Mutating a minibinder against a hemerythrin-like protein

The target was a hemerythrin-like domain-containing protein from Bacteroidota.

Target sequence: MENTVIYDSDLHFEHKQWKRELEFWQDELKTFKHRLSELIGRYEDQEVLAKLEHFQNEFILHGSIIEELEETIDEHESNMAEHSKVGEEALDVALVNKHVEFRKKMETQRQIYADLKKNFYEFLTEYWT

Starting binder sequence: NKKKLSKKEQDDAKFTRFVLKHILKVAIEGSDDDVDEGDVKAAFADVVEESFEKAAKLGVSLEKAKSTIAEYLLRAIASR

The predicted pose of the binder on its target:
């Protein structure tokens, strides 16, 4: 029974960790775009240019996904603040379920982003001169 | 294997690489959060103008130039 009580502080802690992770991903994407800018100046080959275009599109897509995830965390925080105003000691089951669903979404996006980074690093090792 | 391109094919390929490279450069640089959207739109317009000038210099037909520019410009805008 003690394990069924969930406090706002438990969810706030995880939201804070996700926000830091998402900010780190944003910073990494800025670095990757800077690397694309360096490479676009060096290459004229169609095959290389097409790969640069592919990665640019992927970085824009993931940047948008990160912004959506950040906004969703803000929404959850706002919903938690409204719930607290009505004086409930434990979180509503619906709030907890949304948090768990979001955790799964973060896990999925973390893997997708890790795969994108792996592909980009492999590309860089082919064309780094 | 795919060795010998005609002069026309070489010029068309050169034009295509020019358009892709210059559109992509604007797209990459324009994705910076600090860059104004109006400046990005103006940069795309400049590339379009430069691309038509390049097509004229290379002898690429107007119809080919239009379709090539439209293809890469639309791909860049759609990804934003």
């Amino acid at each position: 029974m003690e394990n069924t009580v969930i406090y706002d502080s438990d969810l706030h802690f995880e939201h804070k960790q996700w926000k830091r992770e998402l900010e780190f991903w944003q910073d990494e994407l800025k670095t990757f775009k800077h690397r694309l800018s360096e490479l676009i100046g060096r290459y004229e080959d169609q095959e290389v240019l097409a790969k640069l275009e592919h990665f640019q599109n992927e970085f824009i897509l993931h940047g948008s996904i990160i912004e959506e995830l950040e906004e969703t965390i803000d929404e959850h925080e706002s919903n938690m603040a409204e719930h607290s105003k009505v004086g409930e000691e434990a979180l509503d089951v619906a709030l907890v379920n949304k948090h768990v669903e979001f955790r799964k979404k973060m896990e999925t996006q973390r893997q997708i982003y890790a795969d994108l980074k792996k592909n980009f690093y492999e590309f860089l090792t082919e064309y780094w001169t | 294997n795919k060795k010998k391109l005609s002069k026309k094919e070489q010029d068309d390929a050169k034009f295509t690489r020019f358009v892709l490279k210059h559109i992509l450069k604007v797209a990459i640089e324009g994705s910076d959060d600090d860059v104004d959207e109006g400046d990005v739109k103006a940069a795309f317009a400049d590339v379009v103008e430069e691309s038509f000038e390049k097509a004229a210099k290379l002898g690429v037909s107007l119809e080919k130039a239009k379709s090539t520019i439209a293809e890469y410009l639309l791909r860049a805008i759609a990804s934003r």

Nothing was measured in a lab: every structure and outcome below was a computational prediction.

1. The first candidate carried Lys21Leu, Glu29Asp and Arg75Lys. In the starting design, which served as parent, binder Lys21 lay against target Ile40 and Leu49 and formed a salt bridge with Glu44. Binder Glu29 grazed target Ser37, and Arg75 paired with target Glu53. With these mutations in the binder, predicted affinity fell sharply. No reliable bound pose emerged. Leucine cannot form a salt bridge, a plausible cost, though its share of the loss was not isolated.

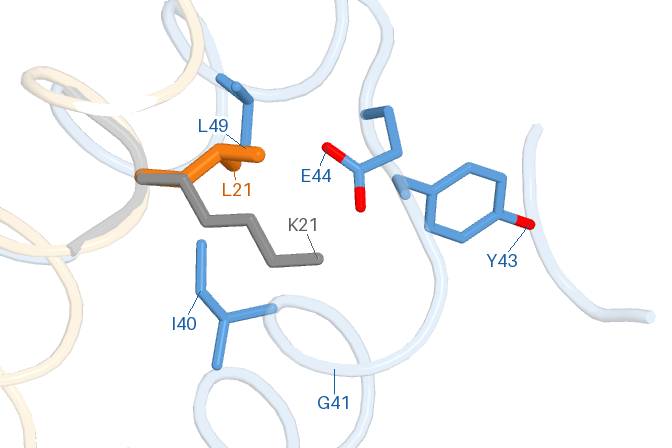
Lys21Leu overlaid on the parent's pose, with the old side chain gray, the new one orange, and target Ile40, Gly41, Tyr43, Glu44 and Leu49 blue. Only one of the repeated predictions is pictured each time, with dashes for its possible hydrogen bonds; only those that persist from model to model count as bonds in the text.

2. Arg17Pro, Lys25Tyr and Arg80Pro came together. Binder Arg17 had rested on target Gln46 and Lys25 on target Ile40, while Arg80 just reached target Ile60. Checked in silico, the candidate looked like a major downgrade, and its placement was uncertain. Proline lacks the backbone hydrogen that helical bonding requires, so at position 17 it may have distorted the binder's first helix.

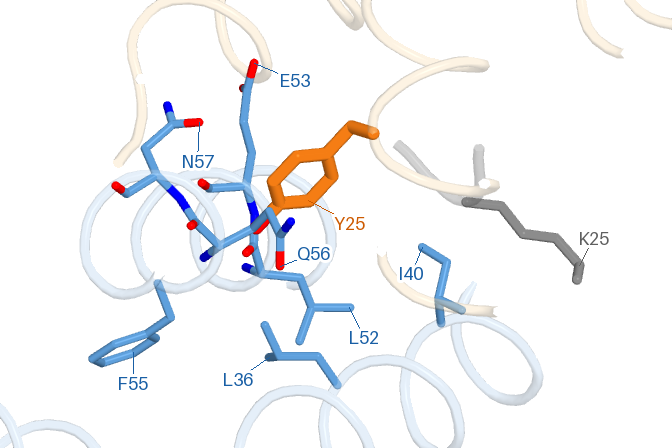
Lys25Tyr on the parent's pose, with target Leu36, Ile40, Leu52, Glu53 and Gln56.

3. Leu20His replaced a first-helix leucine that sat against target Leu49. Predicted affinity was far lower than the parent's, and the new contacts could not be trusted. In this parent, the more polar histidine may have given up a leucine-to-leucine contact without securing anything in return.

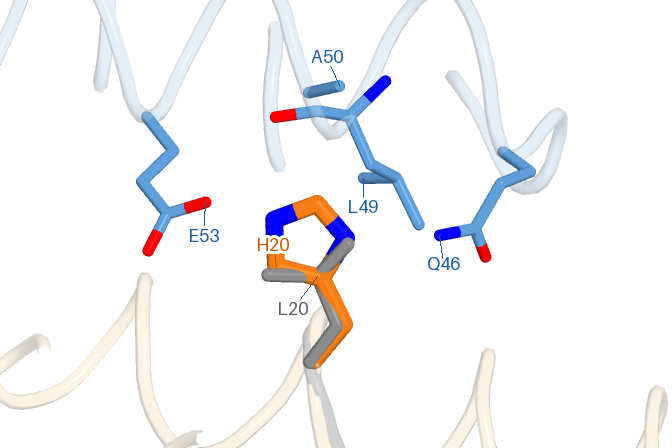
Leu20His on the parent's pose, with target Gln46, Leu49, Ala50 and Glu53.

4. This candidate combined Lys25Glu, Ile28Asp and Ser31Thr. Binder Lys25 had touched target Ile40, Ile28 had nestled among target Leu36, Ser37, Ile40 and Gln56, and Ser31 had met target Lys33 and hydrogen-bonded to Gln56. The variant was expected to bind much less tightly than the parent and had no dependable pose. Burying a charged aspartate against leucine and isoleucine was one likely penalty.

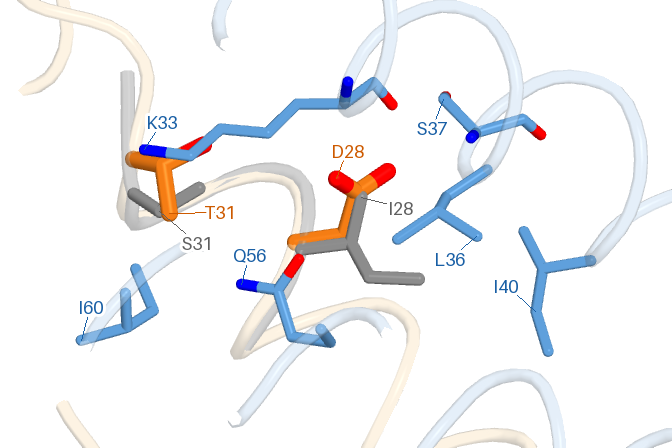
Ile28Asp and Ser31Thr on the parent's pose, with target Lys33, Leu36, Ser37, Ile40 and Gln56.

5. Ser31Tyr altered only the binder serine that contacted target Lys33 and Gln56. Following the mutation, modelled binding was about as strong as before, and the parent was kept. The tyrosine lost the Gln56 hydrogen bond but lay against target Lys33 and Ile60, bonding through its backbone to Lys33 and through its hydroxyl to the backbone of target Phe59. Binder Lys21 also gained a hydrogen bond to the backbone of target Tyr43. The gains and the loss apparently balanced.

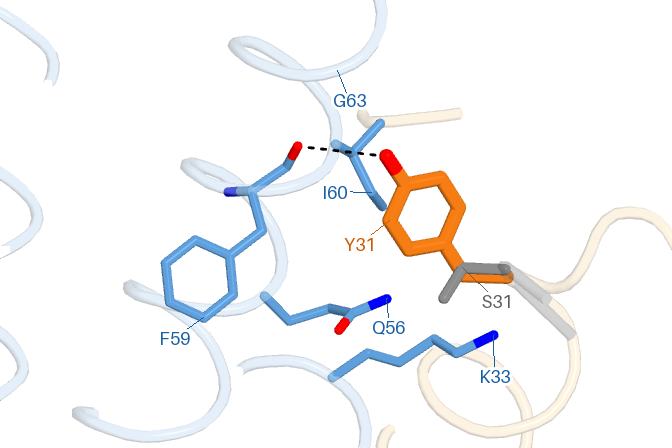
Ser31Tyr with target Lys33, Gln56, Phe59, Ile60 and Gly63.

6. Arg17Leu changed the first-helix arginine beside target Gln46. When leucine went into the binder, predicted affinity fell, and the complex became uncertain. A shorter, nonpolar side chain may have been a poorer partner for the glutamine and the acidic target residues preceding it.

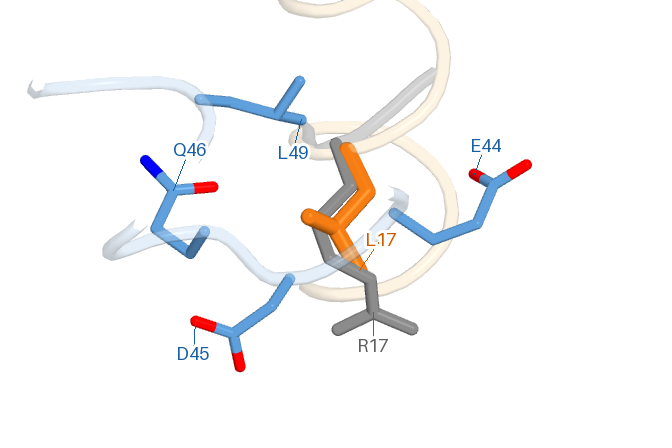
Arg17Leu on the parent's pose, with target Glu44, Asp45, Gln46 and Leu49.

7. Arg17Tyr was paired with Ser79Tyr. Binder Arg17 had leaned on target Gln46, and Ser79, in the third helix, had hydrogen-bonded to target Asn57. In silico, the pair looked like a severe downgrade, with no credible pose. Either ring could have been too bulky for its polar site, and the arginine's charge was gone as well.

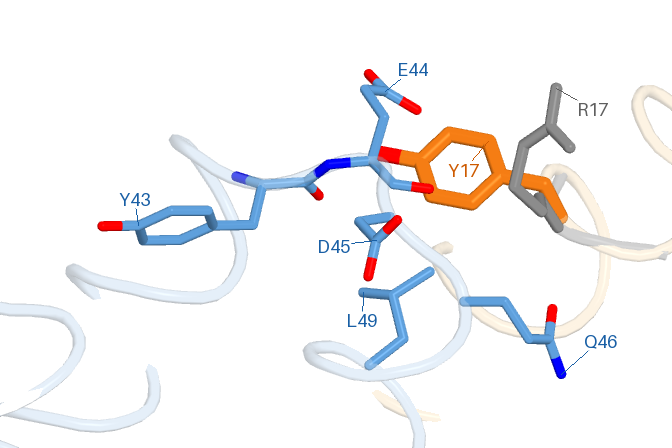
Arg17Tyr on the parent's pose, with target Tyr43, Glu44, Asp45, Gln46 and Leu49.

8. Arg75Lys was tested alone, at the third-helix residue that formed a salt bridge with target Glu53. Computed affinity came out far below the parent's, and the binder could not be placed reliably. Lysine kept the positive charge, so the site probably depended on arginine's longer reach or its flat guanidinium group, which can engage both oxygens of a carboxylate. This mutation alone could have accounted for the first candidate's result.

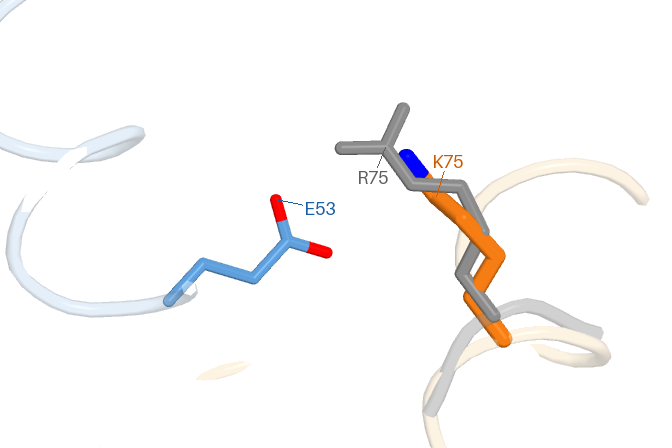
Arg75Lys with target Glu53.

9. Lys21Arg, Gly30Tyr and Ser79Phe were made together. Binder Lys21 had bridged to target Glu44 and Ser79 had bonded to target Asn57, while Gly30 had no consistent partner. The variant was expected to bind less tightly than the parent, and its contacts were unresolved. Phenylalanine lacks serine's hydroxyl, which may have mattered, but the three effects could not be separated.

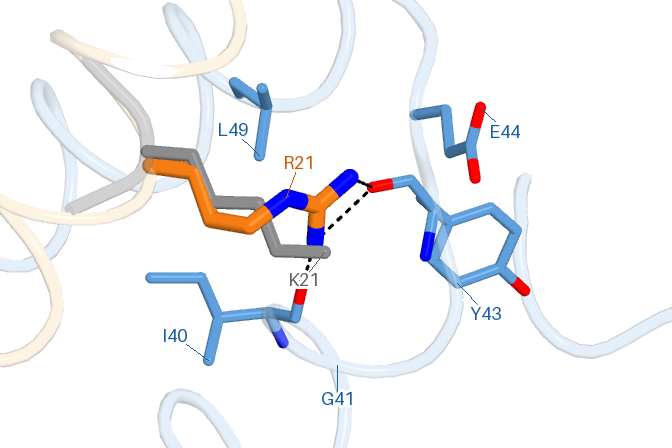
Lys21Arg with target Ile40, Gly41, Tyr43, Glu44 and Leu49.

10. The candidate carried Lys21Asn, Leu24Tyr and Arg80Trp. Binder Leu24 had sat among target Ile40, Leu52, Glu53 and Gln56, with Lys21 paired to target Glu44 and Arg80 brushing target Ile60. After these mutations, predicted binding was much weaker, and no clear pose remained. Asparagine could not preserve the salt bridge, and tyrosine may have crowded the space that leucine filled.

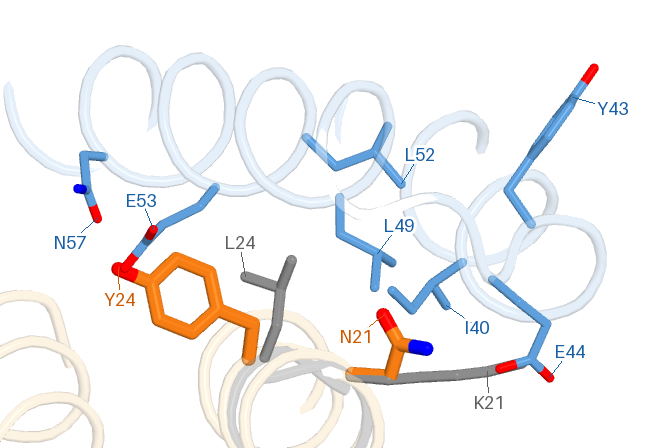
Leu24Tyr and Lys21Asn on the parent's pose, with target Ile40, Glu44, Leu49, Leu52 and Glu53.

11. Leu20Val, Leu24Arg and Arg75Lys changed binder residues that contacted, respectively, target Leu49, the patch around Ile40 and Leu52, and Glu53. With all three introduced, modelled affinity dropped steeply and the interface was undefined. Charge at position 24 seemed ill suited to that nonpolar patch, but Arg75Lys had already caused a large loss alone, so little could be concluded about either leucine.

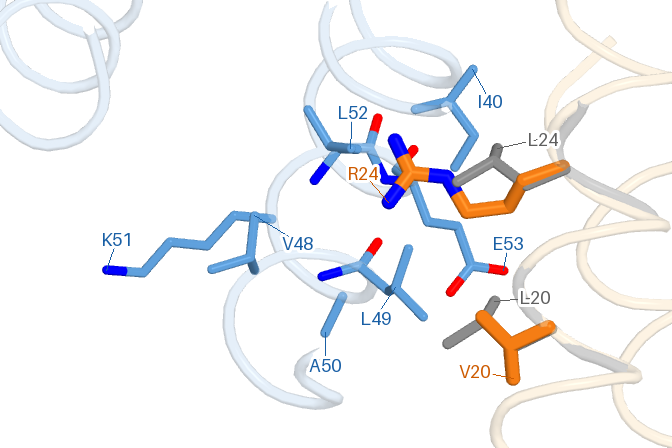
Leu24Arg and Leu20Val on the parent's pose, with target Ile40, Leu49, Leu52 and Glu53.

12. Ala27Glu replaced a first-helix alanine whose backbone hydrogen-bonded to target Gln56. Checked computationally, it looked like a large downgrade and gave no trustworthy complex. A backbone bond requires close approach, which a longer, charged side chain may have obstructed.

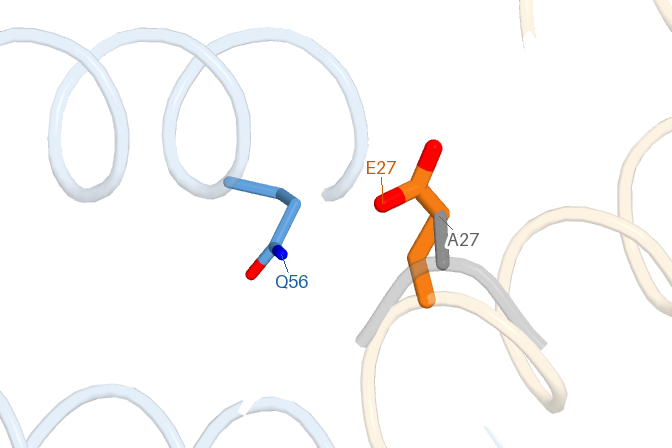
Ala27Glu on the parent's pose, with target Gln56.

13. Lys21Arg was combined with Glu63Lys. Binder Lys21 had contacted target Ile40, Glu44 and Leu49, whereas Glu63, in the third helix, had no lasting contact. Predicted affinity was lower than the parent's, with the pose in doubt. Both candidates containing Lys21Arg had lost ground, suggesting that the slimmer lysine fitted better, although neither tested that mutation alone.

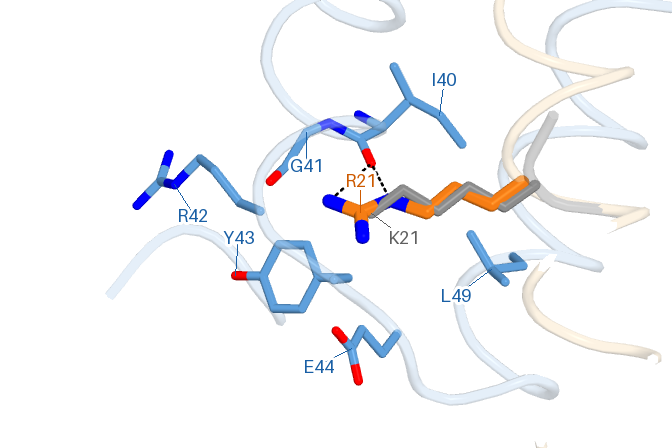
Lys21Arg with target Ile40, Gly41, Arg42, Tyr43, Glu44 and Leu49.

14. This candidate joined Leu24Arg, Ile28Val and Ser79Phe. Binder Leu24 and Ile28 had together covered target Leu36, Ile40 and Leu52, and Ser79 had bonded to target Asn57. The variant was expected to bind far less tightly than the parent, and no convincing arrangement was found. Adding charge and trimming a side chain over the hydrophobic patch could both have contributed, as could losing the serine hydroxyl.

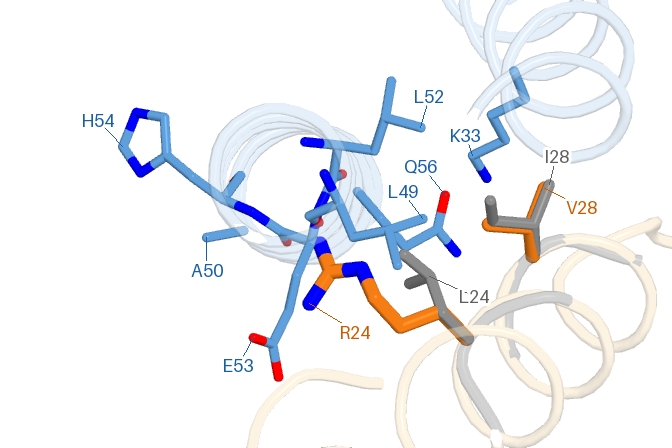
Leu24Arg and Ile28Val on the parent's pose, with target Lys33, Leu49, Leu52, Glu53 and Gln56.

15. Lys14Glu reversed the charge of a first-helix residue with no persistent target contact. Following the mutation, the binder was predicted to bind more strongly, and this candidate became the parent. Glu14 found no regular partner on the target either, so the contacts did not explain the gain. An effect on the binder's own helix was possible, since glutamate can pair with an arginine one turn away, here Arg17.

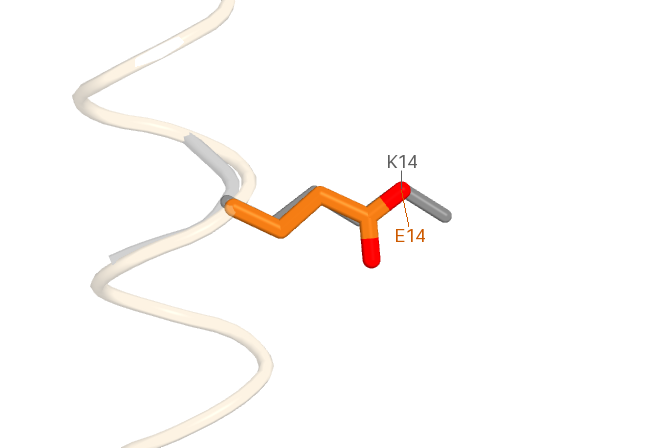
Lys14Glu, with no target residue near enough to be drawn.

16. Leu20His was made in the parent carrying Glu14, where binder Leu20 still rested against target Leu49. In silico it looked like a major downgrade, again without a reliable pose. Glu14 was evidently not enough to make histidine a workable replacement.

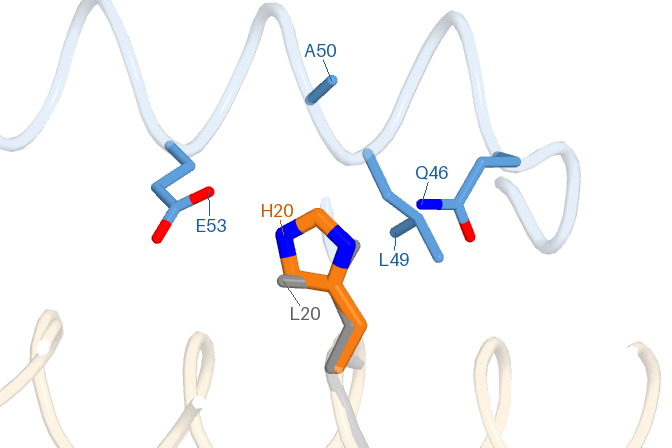
Leu20His on the parent's pose, beside target Gln46, Leu49, Ala50 and Glu53.

17. Leu20His was combined with Thr68Val and Ile77Glu. Binder Leu20 had touched target Leu49, while Thr68 and Ile77, both in the third helix, had no sustained target contact. Predicted affinity was far higher than the parent's, and all three mutations were carried forward. His20 stayed against Leu49 and added a hydrogen bond to target Glu53, a dual role suited to its flat, polar ring. Binder Lys21 lost a hydrogen bond to the backbone of target Ile40, and Leu24 lost contact with target Gln56. Val68 and Glu77 made no regular contact, yet Leu20His without them had fared badly in the same parent. One or both probably acted indirectly, perhaps by adjusting how the binder's helices sat together.

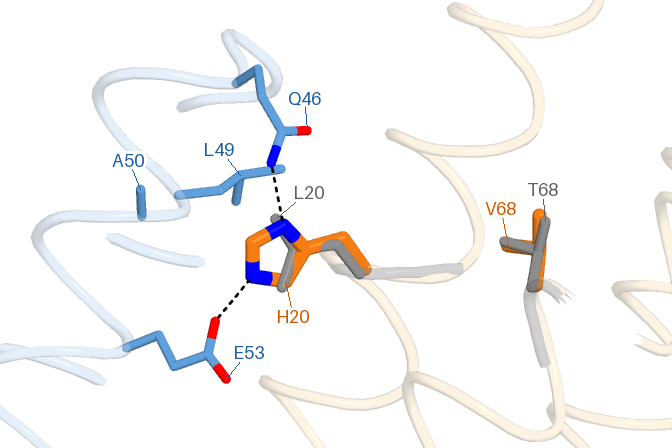
Leu20His and Thr68Val, with target Gln46, Leu49, Ala50 and Glu53.

18. The candidate carried Arg17Met, His20Asp and Ala78Leu. Binder Arg17 had lain against target Asp45 and Gln46, His20 had engaged target Leu49 and Glu53, and Ala78 had skimmed target Asn57 and Ile60. When these went into the binder, computed affinity fell heavily, and the parent was retained. The new contacts were uncertain. Aspartate at position 20 would probably repel Glu53, and methionine removed a positive charge beside Asp45, but neither effect was isolated.

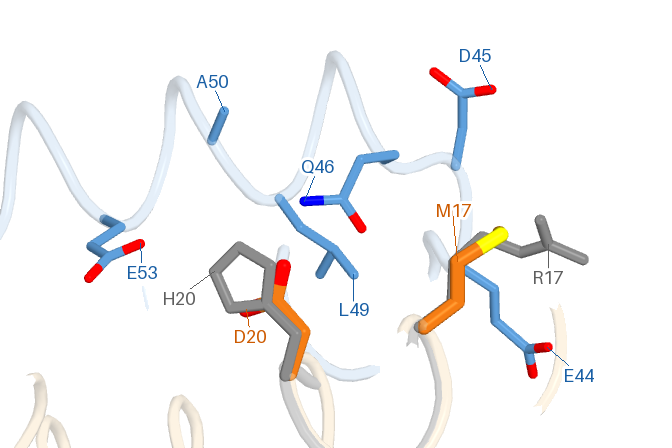
His20Asp and Arg17Met on the parent's pose, with target Glu44, Asp45, Gln46, Leu49 and Glu53.

19. Asp11Asn and Lys41Gln replaced charged residues in the binder's first and second helices with neutral amides. Neither original residue had contacted the target consistently. The variant was expected to bind more tightly than the parent and took its place. Asn11 and Gln41 likewise had no stable target partner, which left the gain unexplained by contacts and attributable only to the pair.

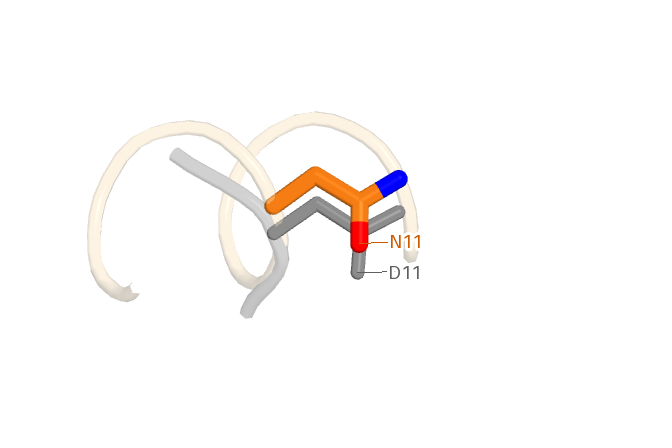
Asp11Asn, with no target residue close enough to appear.

The best design was candidate 19, predicted to bind far better than the start and with a confidently modelled interface. It carried Asp11Asn, Lys14Glu, Leu20His, Lys41Gln, Thr68Val and Ile77Glu.

Final binder sequence: NKKKLSKKEQNDAEFTRFVHKHILKVAIEGSDDDVDEGDVQAAFADVVEESFEKAAKLGVSLEKAKSVIAEYLLRAEASR

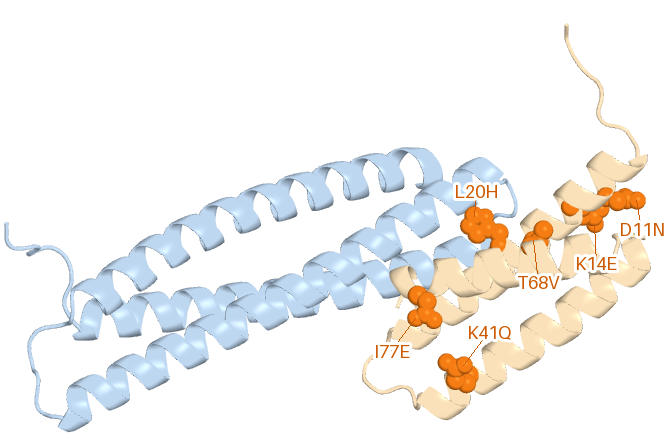
The whole final complex, with the target pale blue, the binder pale orange and the side chains that differ from the start as orange spheres.

The predictions favored a binder whose first helix laid aliphatic side chains, Leu24 and Ile28, over target Leu36, Ile40 and Leu52, with Lys25 also against Ile40. Around that patch they favored long, positive side chains: Arg17 beside target Gln46, Lys21 paired with target Glu44, and Arg75 paired with target Glu53, where even lysine was a poor substitute. Binder Ser31 and Ser79 supplied hydrogen bonds to target Gln56 and Asn57, and position 31 also accepted tyrosine. At position 20, histidine spanning target Leu49 and Glu53 was favored only alongside Val68 and Glu77; without that pair, leucine was much preferred. Every predicted gain involved positions outside the contact surface.

Single mutations argued against leucine at binder position 17, glutamate in place of the small Ala27, and lysine at 75. With less certainty, because they came in combinations, the predictions also disfavored proline in the first helix, replacing Lys21, charge at 24 or 28, aspartate at 20, and aromatic rings at 24 or 79.